Designing a minibinder against a bacterial glutaredoxin family protein

The starting design is a 75-residue minibinder that lays two helices against a bacterial glutaredoxin family protein.

Target sequence: MDIRSVSGEDRGDVFLYALSTCVWCKKTKALLNELGVAYRYLDVDLVGPGEREAVMREVARWNPQRNFPTLVIDGQRVIIGFKPEQIKEALGR

Starting binder sequence: DELEEIIYLNLKSLLAQGGENAGEYLREFVDAYLTDEDEIDAAEAAVRRLRREFGRDIDDFERLFRRLLRRARAR

Backbone model:
Amino acid sequence: MDIRSVSGEDRGDVFLYALSTCVWCKKTKALLNELGVAYRYLDVDLVGPGEREAVMREVARWNPQRNFPTLVIDGQRVIIGFKPEQIKEALGR
Amino acid sequence: DELEEIIYLNLKSLLAQGGENAGEYLREFVDAYLTDEDEIDAAEAAVRRLRREFGRDIDDFERLFRRLLRRARAR
């Protein structure tokens, strides 16, 4: 599994489940980059087929609809979709 | 199948987000990523899957998407 790390300010455990070809995922990454927040992400469409089933079960645990992006903060708070105001409220300053 | 699944997840995510620009983003997705016959065939299978799942709620989305796919085949 090819989890990517983006350096920035430590605002907690910030993990993004994404698709590499999804415009809303790209917008979410761009916003996190603009905010300067450290985060990790996984482009689910780029994992191998054998790994994707397990990754999708993991996504479903946080987001039963299994749509993207799914942003998980501190293993607890979940923001589904591109929600710039919620993301800024959770991680911005 | 894998290609169809990935396209399905993209379309479902576009559909779920919605908004006034959904059509523009759908067009960008088609133009960038659905360029050969296998990809377009997989996209048609993906939209049939969405249709089965969501029914008539996606009529407008499906109509636009099929128009875009016809354009893509014609290129």
């Amino acid at each position: 599994m090819d989890i990517r790390s983006v350096s920035g300010e430590d605002r907690g455990d910030v993990f993004l489940y994404a698709l590499s070809t999804c415009v809303w995922c790209k917008k979410t990454k761009a916003l996190l980059n603009e905010l300067g927040v450290a985060y990790r992400y996984l482009d689910v469409d780029l994992v191998g087929p054998g790994e994707r089933e397990a990754v999708m079960r993991e996504v479903a645990r946080w987001n039963p609809q299994r749509n993207f992006p799914t942003l998980v903060i501190d293993g607890q708070r979940v923001i589904i979709g591109f929600k710039p105001e919620q993301i800024k409220e959770a991680l911005g300053r | 199948d894998e290609l169809e699944e990935i396209i399905y997840l993209n379309l479902k995510s576009l559909l779920a987000q919605g908004g006034e620009n959904a059509g523009e983003y759908l067009r960008e997705f088609v133009d960038a990523y659905l360029t050969d016959e296998d990809e377009i065939d997989a996209a048609e299978a993906a939209v049939r899957r969405l249709r089965r799942e969501f029914g008539r709620d996606i009529d407008d989305f499906e109509r636009l998407f099929r128009r875009l796919l016809r354009r893509a085949r014609a290129r």

Helix 1 supplies most of the interface. Near its beginning, binder Glu2 and Ile6 meet target Arg52. In its middle, binder Leu9 and Ser13 lie against target Phe68, and at its end binder Gln17 reaches target Trp24 and Phe82. From helix 2, binder Tyr25 and Tyr33 hydrogen-bond to target Lys27 and Lys26, respectively.

All structures and effects on binding here are computed estimates, plausible but unmeasured. Each round makes one or more replacements in the baseline, the best design up to that point.

1. Binder Leu9, in helix 1, rests against target Met56 and Phe68. Is it true that Leu9Ile binds about as well as the baseline? No, it is predicted to bind worse, and no reliable placement on the target emerges. Isoleucine is just as large but branches nearer the backbone, which may fit this hydrophobic patch less well.

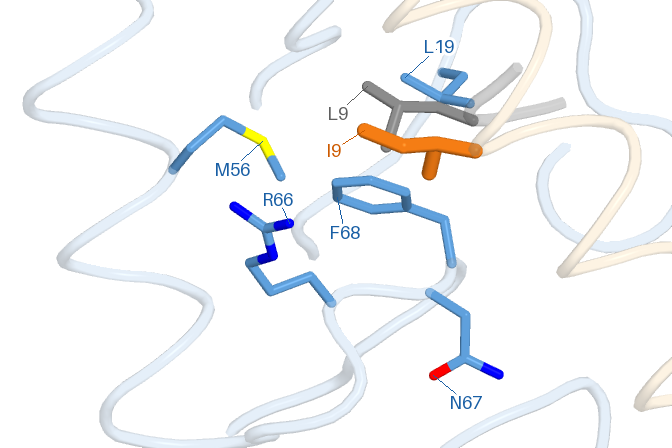
Leu9Ile, with the old side chain in gray, the new one in orange, and target Leu19, Met56, Arg66, Asn67 and Phe68 in blue. Throughout, dashed lines are the polar contacts of just the one model drawn; only those that persist from model to model count as bonds in the text.

2. Would you expect Asn10Gln to help, given that binder Asn10 in helix 1 hydrogen-bonds to target Thr21? No, it is expected to hinder engagement, and the bound arrangement becomes uncertain. Glutamine keeps the amide, but its extra carbon may carry that group past its partner.

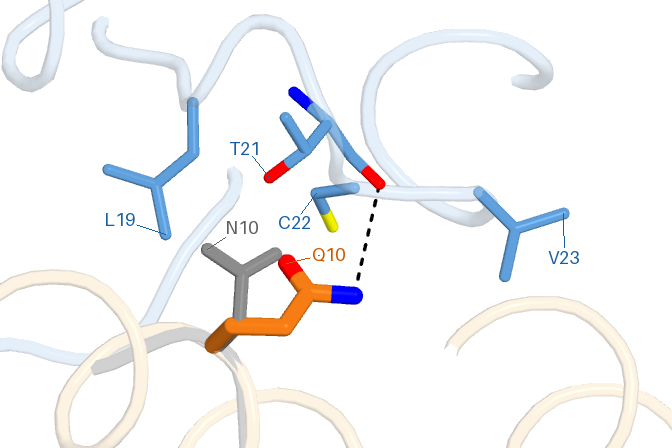
Asn10Gln beside target Leu19, Thr21, Cys22 and Val23.

3. Binder Gln17 lies against target Trp24 and Phe82 and hydrogen-bonds to the latter's backbone, while binder Tyr33 touches target Thr21 and bonds to Lys26. Is Gln17Val+Tyr33Trp expected to keep, gain or lose binding? It is expected to lose a great deal, with no dependable docking. Valine lacks the amide and tryptophan the hydroxyl, so both hydrogen bonds may suffer, though the two effects cannot be separated.

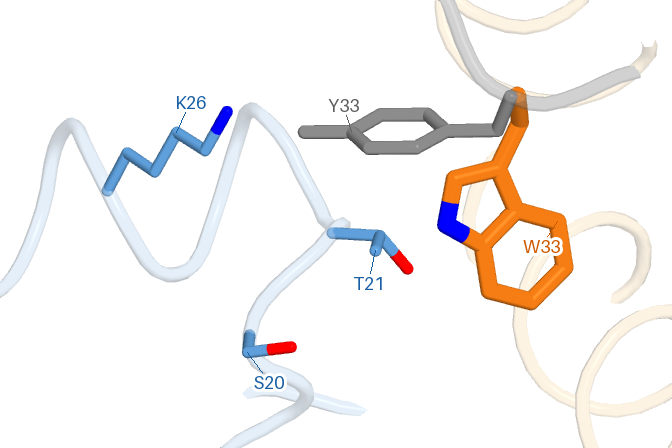
Tyr33Trp, laid onto the earlier design's pose, with target Ser20, Thr21 and Lys26.

4. In helix 1, binder Glu2 touches target Pro49 and forms a salt bridge with Arg52, while binder Ser13 sits against target Phe68 and hydrogen-bonds to its backbone. Were the binder to carry Glu2Asp+Ser13Thr, how would it fare? Far worse than the baseline, by prediction, and its position is unresolved. Threonine's added methyl might crowd the target backbone, but this round alone cannot assign the blame.

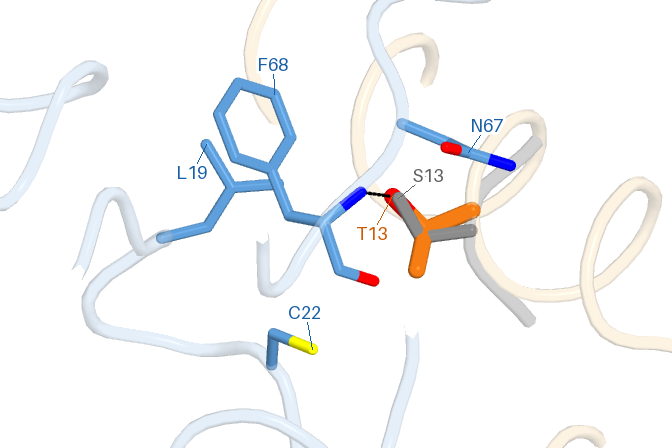
Ser13Thr with target Leu19, Cys22, Asn67 and Phe68.

5. Binder Leu14, in helix 1, only grazes target Val23 and Trp24. Is the effect of Leu14Pro on affinity positive, negative or null? The computed effect is strongly negative, and no trustworthy complex results. Proline lacks the backbone hydrogen that a helix needs, so it probably distorts the main binding helix.

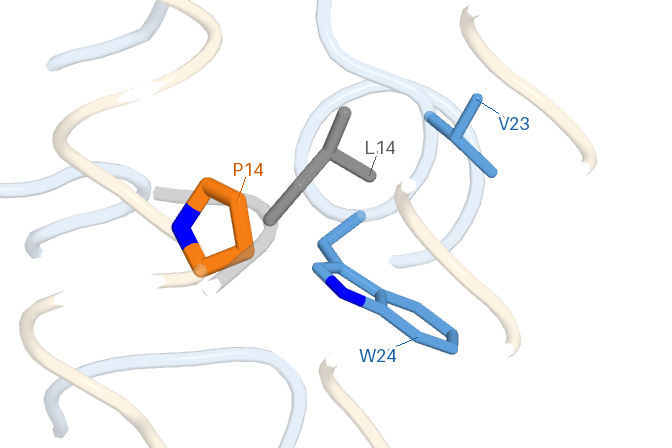
Leu14Pro near target Val23 and Trp24.

6. Binder Ile6 leans on target Asp45 and Arg52, and binder Leu14 skims target Val23 and Trp24. Ile6Leu+Leu14Lys and the baseline bind about equally: true or false? False; the variant is predicted to bind far worse, and its contacts cannot be assigned. Altered branching at position 6 could spoil the fit, or a charge at position 14 could disturb the binder's own packing.

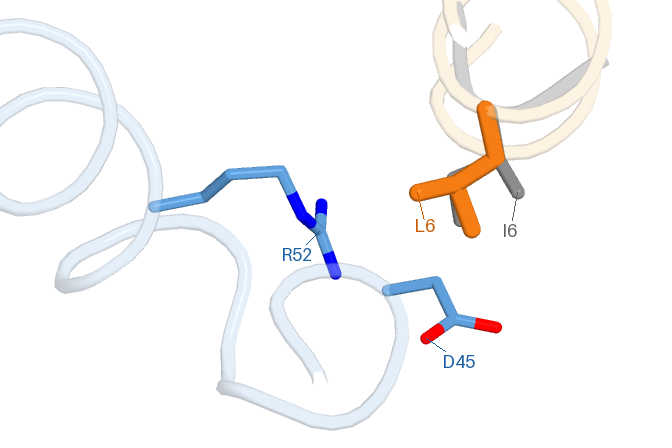
Ile6Leu, overlaid on the earlier design's pose, with target Asp45 and Arg52.

7. Would Ile6Ala+Phe29Lys help, where binder Ile6 meets target Asp45 and Arg52 and binder Phe29, in helix 2, brushes target Thr21? No, it is predicted to hinder engagement severely, leaving no clear binding position. Both replacements remove hydrophobic bulk, and either loss could be responsible.

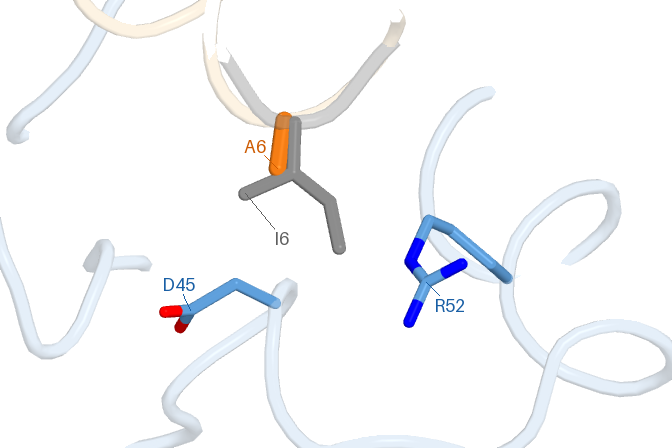
Ile6Ala, superimposed on the earlier design's pose, with target Asp45 and Arg52.

8. With binder Leu9 seated on target Met56 and Phe68, should Leu9Arg keep, gain or lose binding? A large loss is predicted, with no convincing fit. Arginine would bring a long, charged side chain into a hydrophobic patch flanked by target Arg52 and Arg66. Together with round 1, this suggests that both shape and nonpolar character matter here.

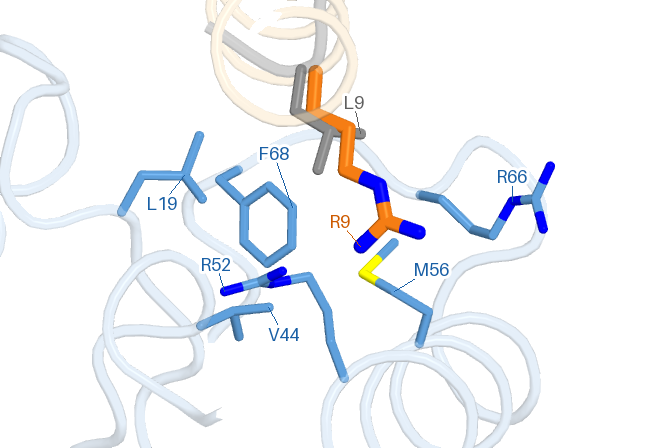
Leu9Arg, laid onto the earlier design's pose, with target Leu19, Val44, Arg52, Met56, Arg66 and Phe68.

9. Binder Lys12 and Ser13, in helix 1, hydrogen-bond to the backbone of target Gln65 and Phe68, respectively. How would a binder carrying Lys12Tyr+Ser13Leu fare? It is modelled as far worse than the baseline, and where it sits is uncertain. Both bonds to this target loop are at risk, since leucine has no hydroxyl and tyrosine lacks lysine's flexible reach.

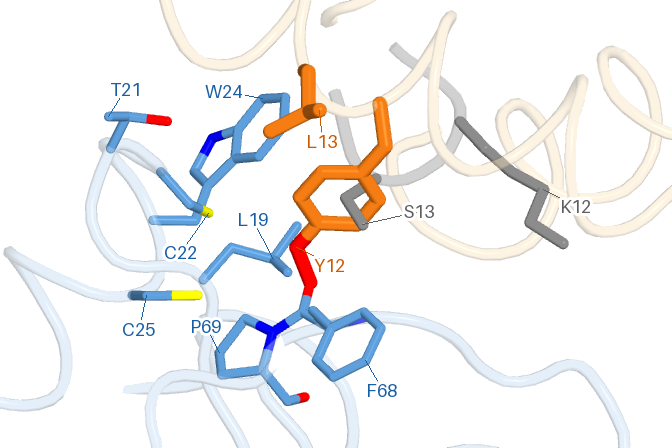
Lys12Tyr+Ser13Leu with target Leu19, Thr21, Cys22, Trp24, Cys25, Phe68 and Pro69.

10. Binder Glu2 touches target Pro49 and pairs with Arg52. Does Glu2Asp alone have a positive, negative or null effect on affinity? The predicted effect is positive, and this variant becomes the baseline. Aspartate keeps both contacts, so they do not explain the gain. The result does point to Ser13Thr as the likely cause of the loss in round 4.

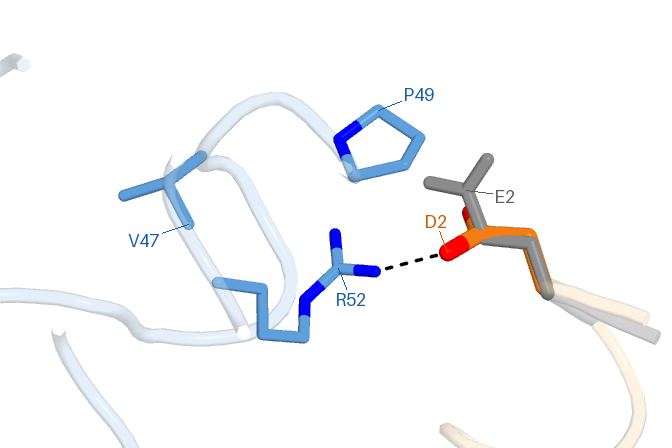
Glu2Asp with target Val47, Pro49 and Arg52.

11. Binder Phe29 makes only glancing contact with target Thr21. Is it true that Phe29Leu binds about as well as the baseline? No, its predicted binding is worse. Leucine makes the same faint contact, so the cause may lie within the binder, where an aromatic ring could support the helices better.

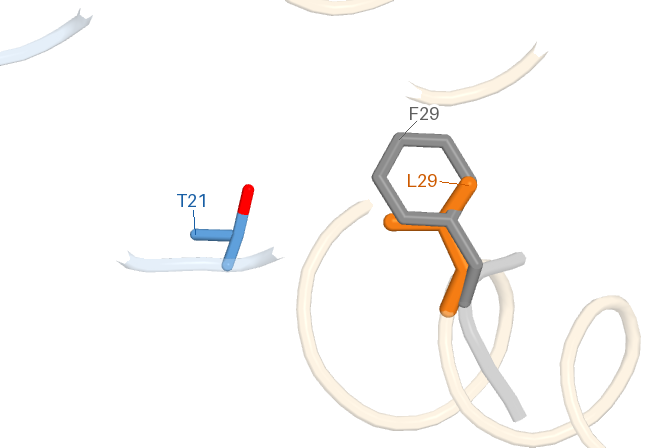
Phe29Leu beside target Thr21.

12. Binder Gln17 rests on target Trp24 and Phe82 and bonds to the latter's backbone. Would you expect Gln17Ala to help? No, it is computed to hinder engagement greatly, and the binder cannot be placed reliably. Alanine can neither make that side-chain hydrogen bond nor cover the rings, which suggests that glutamine anchors this end of helix 1.

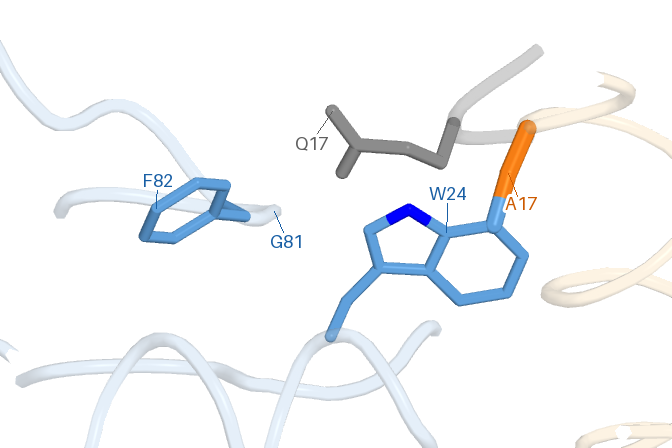
Gln17Ala with target Trp24, Gly81 and Phe82.

13. Binder Ala16, in helix 1, touches target Asn67. Is Ala16Leu likely to keep, gain or lose binding? It is predicted to gain, and it joins Glu2Asp in the baseline. Leucine retains the contact with target Asn67 and also reaches Gln65, probably covering loop surface that alanine leaves open.

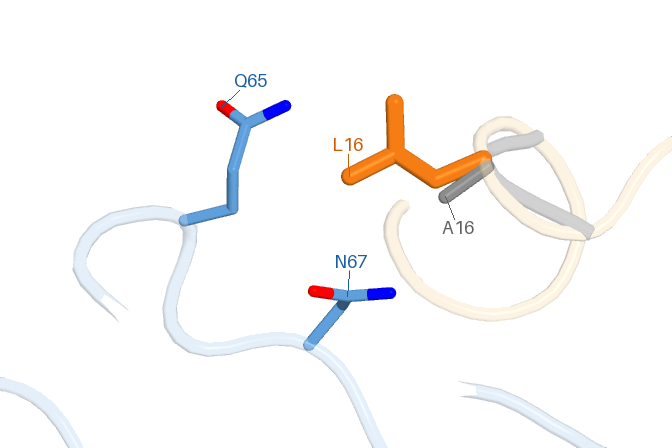
Ala16Leu with target Gln65 and Asn67.

14. Binder Glu28, in helix 2, has no lasting contact with the target. Were it shortened by Glu28Asp, how would the binder fare? It is expected to be on par with the baseline, which stays unchanged. Aspartate also finds no partner and keeps the negative charge, so the target presumably sees little difference.

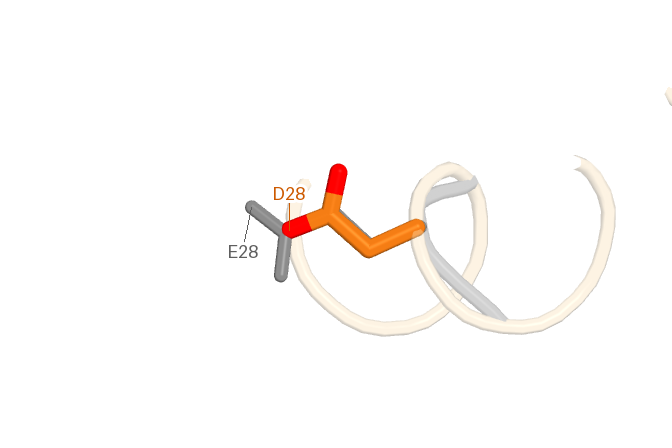
Glu28Asp, with no target residue near enough to draw.

15. Binder Leu3, in helix 1, makes no consistent target contact, and binder Phe29 just grazes target Thr21. Is the effect of Leu3Ala+Phe29Tyr on affinity positive, negative or null? Positive, by prediction, and both replacements enter the baseline. Binder Ala3 still lacks a partner and Tyr29 still grazes target Thr21. Elsewhere, binder Lys12 no longer sits close to the like charge of target Arg66. Reduced repulsion may help, but neither replacement can be credited alone.

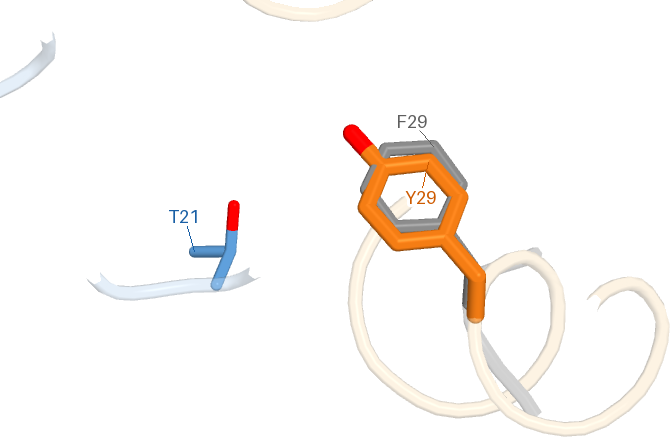
Phe29Tyr beside target Thr21.

16. Binder Asn10 touches target Leu19 and hydrogen-bonds to Thr21, while binder Ser13 holds the backbone of target Phe68. Asn10Glu+Ser13Phe binds about as well as the baseline: true or false? False; predicted binding is far worse, with no credible bound arrangement. Burying a charge at position 10 or forcing a ring into serine's small space could each disrupt the middle of the interface.

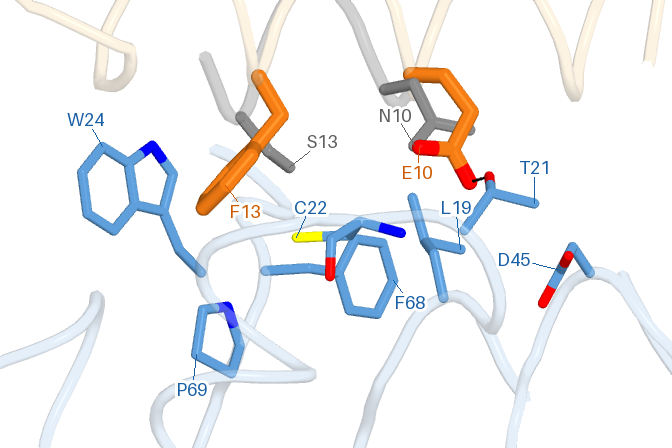
Asn10Glu+Ser13Phe with target Leu19, Thr21, Cys22, Trp24, Asp45, Phe68 and Pro69.

17. Binder Asp2 forms a salt bridge with target Arg52, while binder Leu15, also in helix 1, has no regular target partner. Would Asp2Glu+Leu15Phe help? No, predicted engagement seems unaffected, and the baseline stands. Glutamate keeps the bridge and touches target Pro49, while phenylalanine finds no partner. Aspartate's earlier advantage may depend on its surroundings, or Leu15Phe may offset its loss.

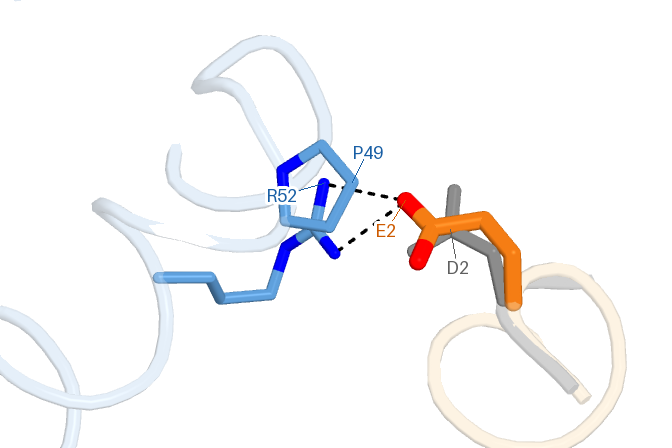
Asp2Glu with target Pro49 and Arg52.

18. Binder Gly18, in the loop after helix 1, lightly brushes target Trp24. Should Gly18Phe keep, gain or lose binding? It is expected to lose binding. The ring makes no persistent target contact, although new hydrogen bonds join binder Asn10 to the backbone of target Cys22, and the backbone of binder Ser13 to target Trp24. These gains do not explain the loss; perhaps the turn needs glycine's flexibility.

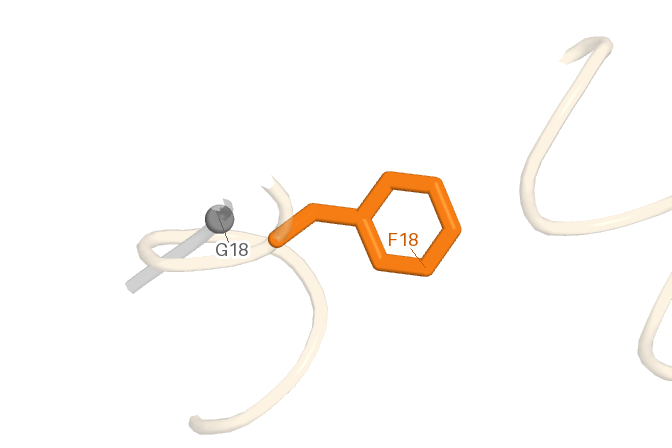
Gly18Phe, with no target residue close enough to show.

19. Binder Gly19, in the same loop, has no stable contact with the target. How would a binder carrying Gly19Ser fare? It is predicted to match the baseline, and the replacement is not kept. Serine now lies against target Trp24, but this small contact at the rim apparently adds little.

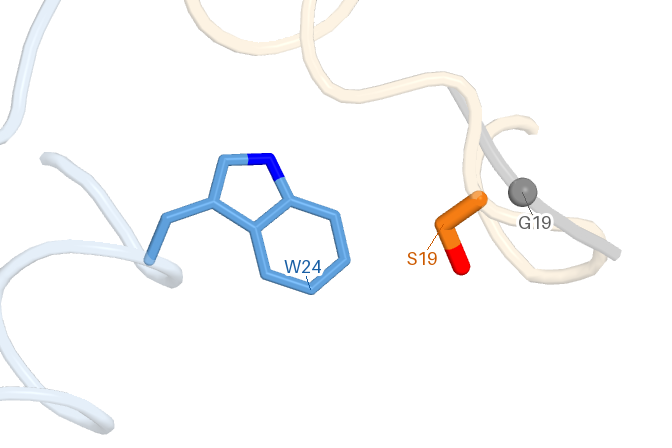
Gly19Ser beside target Trp24.

The best design overall comes from round 15 and carries Glu2Asp+Leu3Ala+Ala16Leu+Phe29Tyr. It is predicted to bind far better than the starting design, and its interface is modelled with confidence.

Final binder sequence: DDAEEIIYLNLKSLLLQGGENAGEYLREYVDAYLTDEDEIDAAEAAVRRLRREFGRDIDDFERLFRRLLRRARAR

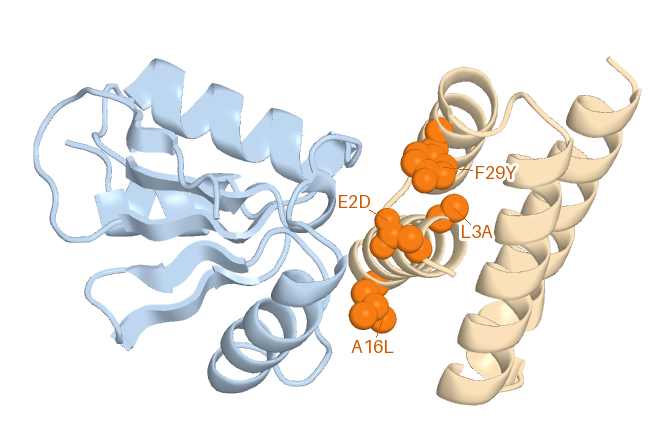
The final complex, with the target in pale blue, the binder in pale orange, and side chains that differ from the start as orange spheres.

What, then, does this target want from a binder? The predictions favor a helix that combines closely fitted hydrophobic side chains with hydrogen bonds to the target's loops. Binder Leu9 covers target Leu19, Met56 and Phe68, and binder Ile6 lies along target Asp45 and Arg52. The favored polar groups are a short amide at binder position 10 for target Thr21, a small hydroxyl at 13 for the backbone of target Phe68, and a longer amide at 17 for the backbone of target Phe82.

Around that center, the predictions favor an acid at binder position 2 for target Arg52, leucine at 16 against target Gln65 and Asn67, glycine at 18 and an aromatic ring at 29. Binder Lys12, Tyr25 and Tyr33 add hydrogen bonds, though no round tests them individually.

The predictions argue against proline within helix 1, charge or early branching at binder position 9, a longer side chain at 10, extra bulk at 13 or 18, and loss of the amide at 17. Even conservative replacements are predicted to cost binding in the middle of this interface, while the room for improvement appears to lie at its edges.